The target was a NUDIX hydrolase from Pseudodonghicola, a member of a family whose enzymes typically cleave nucleoside diphosphate derivatives. Its binding site lay along an exposed β-strand and a neighbouring helix, where basic and hydrophobic side chains mingle. The starting design was a 68-residue minibinder. All structures and outcomes described here were computed, and none was measured experimentally.

Target sequence: MSGKNGKPRKQYGALPFIQVGGKLRVVLITSRTHQNWIFPKGNRVPGRSGADSALQEAREEAGVIGRRWGRMKLRGIVDHPDGKIDLTLYPMRVERLRTSWPEAHQRRRVLVSVCEGEKLLTFKASRRMLRQWAAHFRNLPAEAGGGLSRSRSSQDSRARSGCR

Starting binder: MKEFVVSRETMERIVDAESPLEVIGAADGIPDEELREVLKNAVLVVTFDDNTAKAYAEDGREYLIRAA

Co-folded model of the target and the binder:
């Protein structure tokens, strides 16, 4: 038992996603100090919930405007070089991606597939969160059945060696 | 205070808590030492709603937490 360190610092972040042409995409950004690929996150904003703090961080850090998706949240410990972080992510449906936002000059931003996101994300905890959220989302019948574009899935299965 | 069932395969344990996430926080009070250690060391906890969560161990074991 190595409990000399204090409890991990709690942080709250968003898992911003959108469906484009029936395909699931997520927003990632780089951290300012180490240029790690992460989801937007920060400390709890005084007077706001963890979910509202997460939405604010998505706006400020990633230029994402949207709404919390359901009641789902994902929690795990991030082993950051500067210390452990007790991270809670809130899935967030993207309504707009701004081209100018408060931290645009400090951070890179990408909109990528789940597969590409798992490859980019620096920390195992965040990769696990993305993987489990995506698995859950893909099993929801309402989300899968609403789209206009329905491609033949046999052709999609042939691209099994890489991200699509 | 509610009763939650923590389960995996045929194993089931009842834990009193206010919410699925509080089952993880209440782990120190769980008499079953093996279950207590798994819940405290879970690498991921997914909360689906006020009544349901899953805890994931590093070795891939999954524990369902559901209101009784």
């Amino acid at each position: 038992m190595s409990g000399k360190n204090g409890k991990p610092r709690k942080q709250y972040g968003a898992l911003p996603f959108i469906q484009v042409g029936g395909k699931l995409r997520v927003v990632l950004i780089t951290s300012r100090t180490h240029q790690n690929w992460i989801f937007p996150k920060g400390n709890r904003v005084p007077g706001r919930s963890g979910a509202d703090s997460a939405l604010q961080e998505a706006r400020e850090e990633a230029g994402v405007i949207g709404r919390r998706w359901g009641r789902m949240k994902l929690r795990g410990i991030v082993d950051h070089p500067d210390g452990k972080i007790d991270l809670t992510l809130y899935p967030m449906r993207v309504e707009r991606l701004r081209t100018s936002w408060p931290e645009a000059h400090q951070r890179r931003r990408v909109l990528v597939s789940v597969c590409e996101g798992e490859k980019l994300l620096t920390f195992k905890a965040s990769r696990r969160m993305l993987r489990q959220w995506a698995a859950h989302f893909r099993n929801l019948p309402a989300e899968a059945g609403g789209g206009l574009s329905r491609s033949r899935s046999s052709q999609d299965s042939r691209a099994r060696s890489g991200c699509r | 205070m509610k009763e939650f069932v923590v389960s995996r395969e045929t194993m089931e344990r009842i834990v009193d808590a206010e919410s699925p996430l509080e089952v993880i926080g209440a782990a120190d009070g769980i008499p079953d030492e093996e279950l207590r250690e798994v819940l405290k060391n879970a690498v991921l906890v997914v909360t689906f709603d006020d009544n349901t969560a899953k805890a994931y161990a590093e070795d891939g074991r999954e524990y369902l937490i559901r209101a009784a």

Initially, V45 and T47 in the binder's second strand formed backbone hydrogen bonds with target R75 and K73, while binder L44, V46 and F48 covered a patch including target M72, L74 and M129. Each round altered the parent sequence, meaning the best design up to that point.

## Round 1: T47W and Y56A

Binder T47 paired with the backbone of target K73, and Y56, in the third strand, hydrogen-bonded to target Q132. With T47W and Y56A, the binder was expected to bind far less tightly, and the parent sequence was kept. No reliable pose emerged. A bulky indole may have crowded the strand pairing, or alanine may have left a gap beside the target helix.

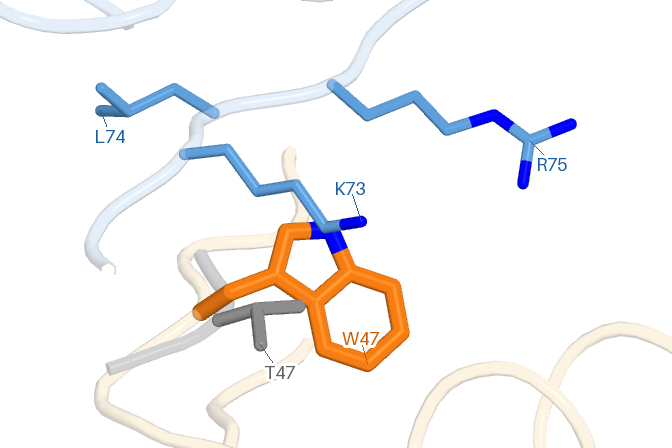
T47W laid onto the parent's pose near target K73, L74 and R75, with the old side chain gray, the new one orange and target residues blue. Here and below, any dashes link polar atoms that lie close in one sampled model; the description keeps to bonds found in a majority of the models.

## Round 2: L21F and F48M

Binder L21, in the second helix, rested against target R75, and F48 against target M72 and H136. Together, L21F and F48M were a predicted setback for binding and were discarded. F21 spread over target K73, L74, R75 and T88, whereas M48 only grazed target R71. The binder shifted and lost its V45 backbone bond to target R75, suggesting that the new contacts did not repay the weakened strand anchorage.

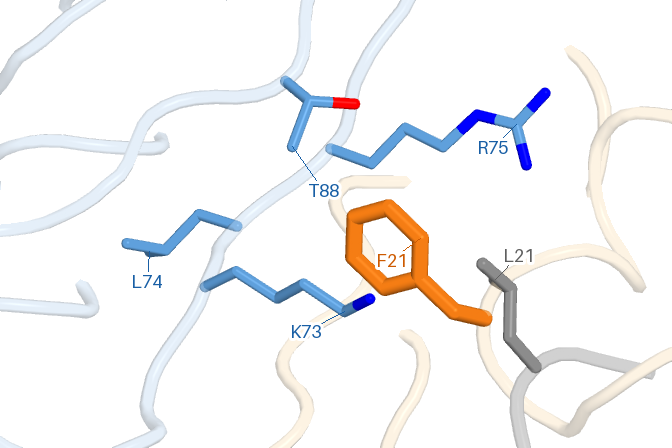
L21F beside target K73, L74, R75 and T88.

## Round 3: D50N and Y56F

Binder loop residue D50 formed a salt bridge with target R71, and Y56 bonded to target Q132. The binder carrying D50N and Y56F was predicted to fall far short of the parent sequence, which stood. It could not be placed with confidence. Losing both a charge and a hydroxyl may have been too much for this early interface, although their effects were not separated.

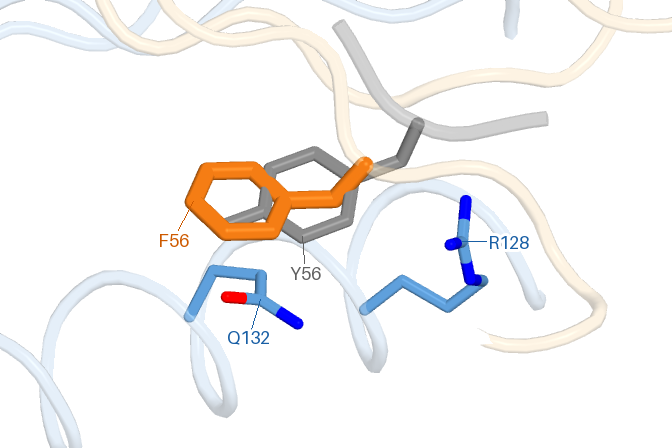
Y56F beside target R128 and Q132.

## Round 4: V15L

Binder V15, in the first helix, had no steady contact with the target. Following V15L, the binder was predicted to bind more tightly, and it became the parent sequence. The pose shifted, bringing the backbone of binder I14, L15 and A17 into hydrogen bonds with target K73 and R75, while the D50 salt bridge disappeared. Because L15 engaged through its backbone, the larger side chain probably acted indirectly, perhaps by repositioning the helix end.

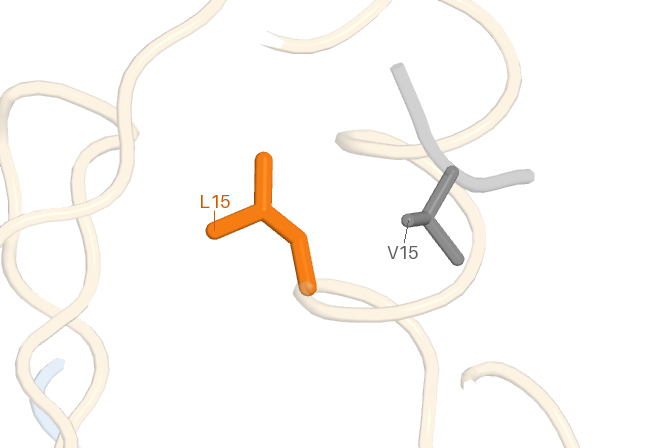
V15L with the old binder laid onto the new pose, and no target residue close enough to be drawn.

## Round 5: A17P and L21S

The backbone of binder loop residue A17 bonded to target K73 and R75, while L21 now touched target P8 and D86. With A17P and L21S, the binder was expected to bind about as tightly as before, and neither was retained. P17 turned to target K10 and T88, and S21 lay against target D86. Binder S19 gained bonds to target R75 as I14 lost its own, an apparently even exchange.

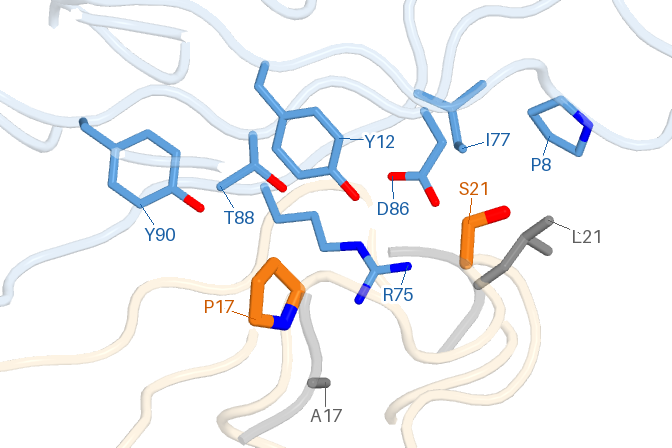
A17P and L21S among target residues including Y12, R75, D86 and T88.

## Round 6: E18Y and V45E

Binder loop residue E18 formed a salt bridge with target R44, and V45 paired with the backbone of target R75. Introduced together, E18Y and V45E were a large predicted setback and were rejected. No dependable pose was found. Glutamate favors strands less than valine does and may have unsettled the pairing, though the tyrosine could also have contributed.

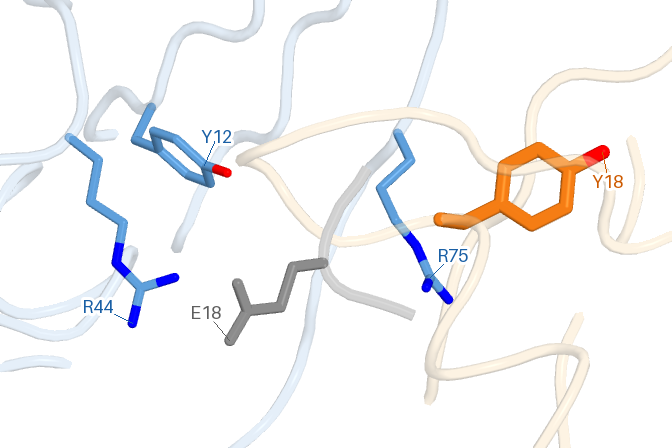
E18Y laid onto the parent's pose near target Y12, R44 and R75.

## Round 7: I14E and V46S

Binder I14 bonded through its backbone to target R75, and V46 sat against target M72 and L74. The binder carrying I14E and V46S was predicted to bind far more weakly, leaving the parent sequence unchanged. Its position on the target was uncertain. Both substitutions made hydrophobic residues polar, plausibly disturbing the binder's own core or its cover of the target's nonpolar patch.

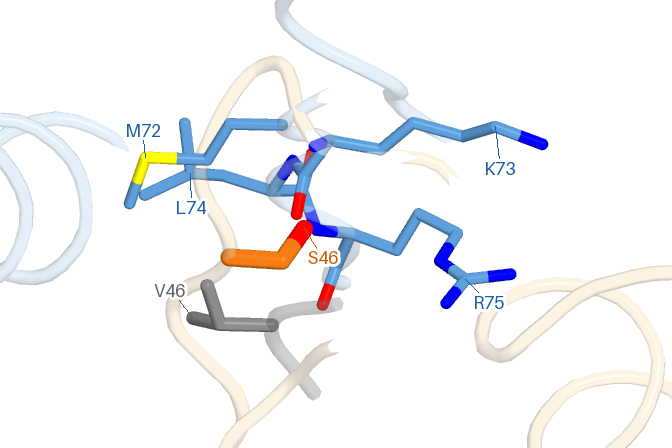
V46S laid onto the parent's pose near target M72, K73, L74 and R75.

## Round 8: L21S and N51D

Binder L21 touched target P8 and bonded through its backbone to target D86, while N51, in the third strand, lacked a steady partner. Following L21S and N51D, predicted binding was much tighter, and both were carried forward. S21 kept the backbone bond and added a side-chain bond to target D86. D51 formed a salt bridge with target R71, which also bonded to binder D49. Both new side chains seemed to suit their charged partners, but neither was tested alone, and L21S had brought no net gain alongside A17P.

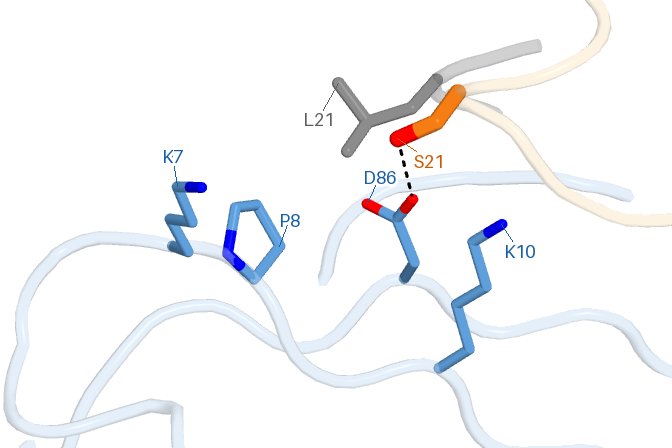
L21S beside target K7, P8, K10 and D86.

## Round 9: A17P and P20L

Binder A17 bonded to target K73 and R75, and P20, in the second helix, lay against target R75, G76, I77, D86 and L87. With A17P and P20L, the binder was expected to bind more tightly, giving a new parent sequence. This time P17 preserved alanine's backbone bonds. L20 covered target R75 to I77 and gained a backbone bond to target D86, perhaps because leucine has the amide hydrogen that proline lacks. Binder E18, S19 and E22 also gained contacts, so the loop may have seated better as a whole.

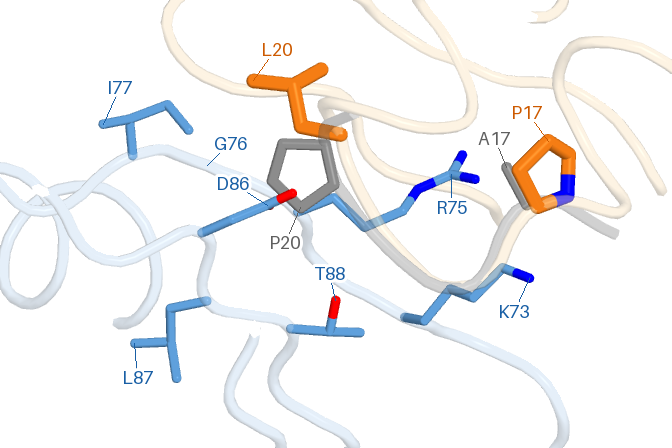
P20L and A17P among target residues including K73, R75, I77 and D86.

## Round 10: L20I and E58M

Binder L20 covered target R75 to I77, and loop residue E58 formed a salt bridge with target K124. The pair L20I and E58M was predicted to be neutral for binding and was not adopted. I20 reproduced leucine's contacts, while M58 found no steady partner. Position 20 thus appeared to accept either branched side chain, and the salt bridge seemed dispensable.

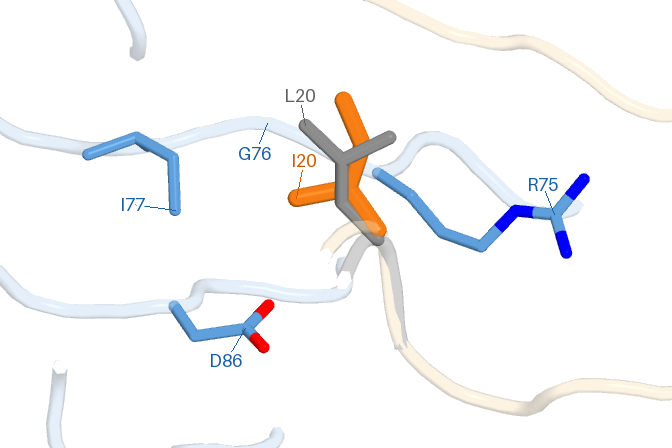
L20I beside target R75, G76, I77 and D86.

## Round 11: E22I

Binder E22, in the second helix, lay against target K10 and formed a salt bridge with it. The binder carrying E22I was predicted to perform far worse than the parent sequence and was dropped. I22 merely brushed target R75, and the pose shifted, breaking the bonds from binder I14 and P17 to target R75 and K73. This single substitution suggested that the charge pair helped hold the loop and helix in register.

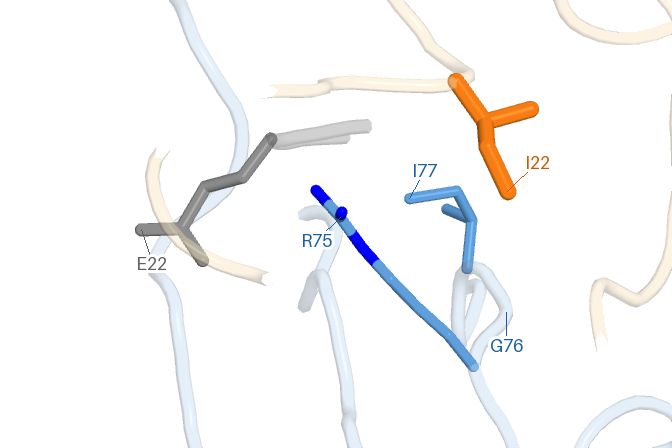
E22I with the old binder laid onto the new pose, near target R75, G76 and I77.

## Round 12: L20R and T47S

Binder L20 covered target R75 to I77, while T47 paired with target K73 and also bonded to target R75. Following L20R and T47S, the binder was expected to bind far less tightly, and both were discarded. S47 kept the strand pairing but lost the bond to target R75, and R20 made only glancing contact in a shifted pose. Arginine was probably ill suited to a nonpolar seat beside another arginine, although serine may have added to the loss.

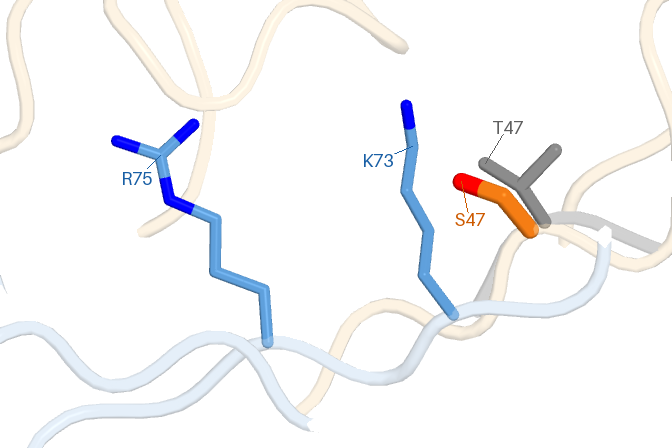
T47S beside target K73 and R75.

## Round 13: E18R

Binder E18 touched target Y12, formed a salt bridge with target R44 and bonded to target G50 and T88. With E18R, predicted binding was about the same, so the parent sequence remained. R18 kept the contact with target Y12 and the backbone bond to target T88, but placed a like charge near target R44. The retained contacts may have mattered more than the charge.

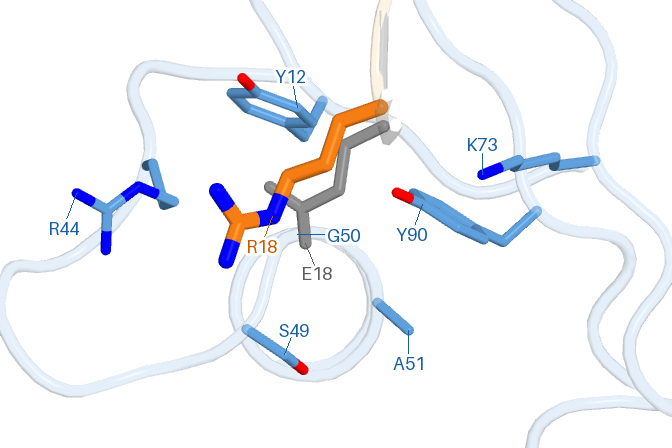
R18, from the substitution E18R, among target residues including Y12, R44 and G50.

## Round 14: Y56L and E58R

Binder Y56 leaned on and bonded to target Q132, and E58 paired with target K124. Introduced together, Y56L and E58R were a neutral change in predicted binding and were not kept. L56 scarcely reached target R128 and Q132, and R58 had no steady contact. Binder K54 and E62 now bonded to target Q132, possibly compensating. The losses in rounds 1 and 3 may therefore have reflected the accompanying substitutions or the earlier parent sequence.

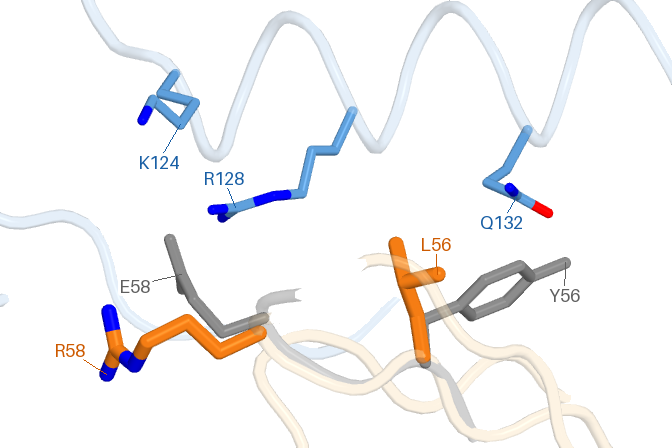
Y56L and E58R beside target K124, R128 and Q132.

## Round 15: L20M

Binder L20 lay across target R75 to I77 and bonded through its backbone to target D86. The binder carrying L20M was predicted to bind far more weakly and was rejected. M20 engaged only target R75, and the shifted pose lost backbone bonds from binder I14, P17 and E18. Hydrophobicity alone seemed insufficient, since compact proline, leucine and isoleucine had occupied this seat, whereas long, flexible methionine and arginine had not.

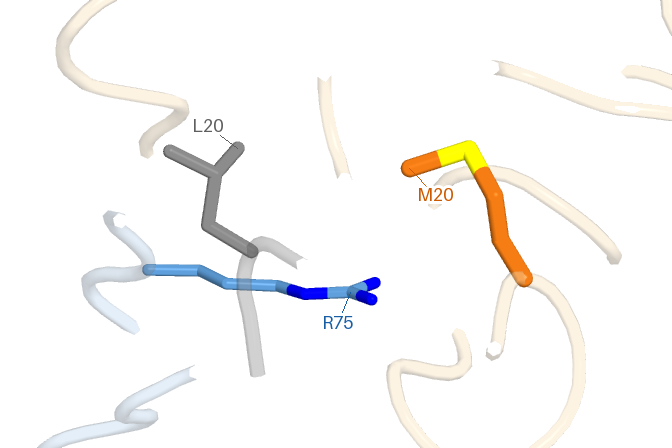
L20M with the old binder laid onto the new pose, near target R75.

## Round 16: E22R and L44V

Binder E22 paired with target K10, and L44 nestled among target L74, R128, M129 and Q132. Following E22R and L44V, predicted binding was far weaker, and the parent sequence stood. No credible pose was obtained. Arginine would repel target K10, consistent with the earlier cost of removing E22, and the shorter valine may also have underfilled its pocket.

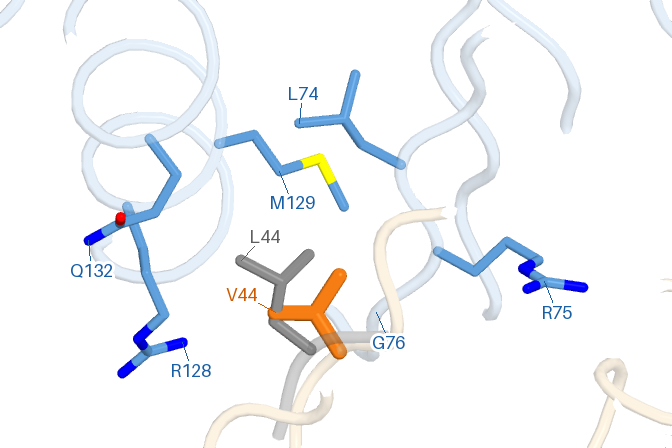
L44V laid onto the parent's pose near target L74, R128, M129 and Q132.

## What the target favored

The best design came from round 9 and carried V15L, A17P, P20L, L21S and N51D. It had a confidently modelled interface and was predicted to bind far better than the starting design.

Final binder: MKEFVVSRETMERILDPESLSEVIGAADGIPDEELREVLKNAVLVVTFDDDTAKAYAEDGREYLIRAA

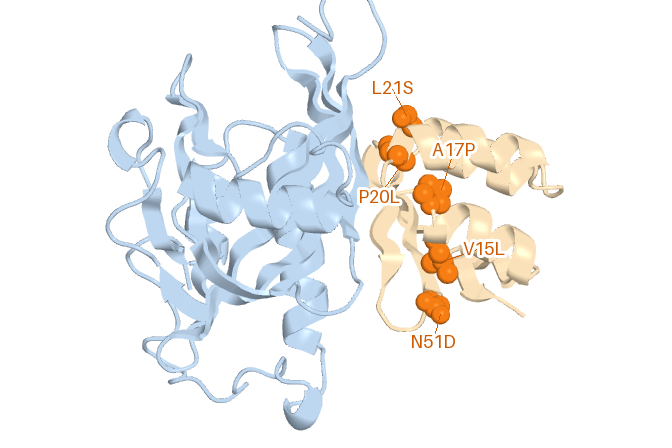
The final complex, with the target pale blue, the binder pale orange and side chains that differ from the start as orange spheres.

The predictions favored a binder that held the target strand around K73 and R75 through backbone bonds, both from binder V45 and T47 and from I14, L15 and P17. Beside this pairing, hydrophobic L44, V46 and F48 of the binder covered target M72, L74, M129 and H136. Variants altering binder positions 44 to 48 all fared worse, although each also carried a second substitution.

In the binder's second helix, the predictions favored leucine or isoleucine at position 20 against target R75 to I77, serine at 21 to bond with target D86, and glutamate at 22 opposite target K10. Aspartate at binder position 51 accompanied a large gain, but its salt bridge did not persist in the final complex. Binder positions 18, 56 and 58 tolerated some replacements despite losing polar contacts. The clearest changes to avoid were a long, flexible side chain at position 20 and loss of the negative charge at position 22.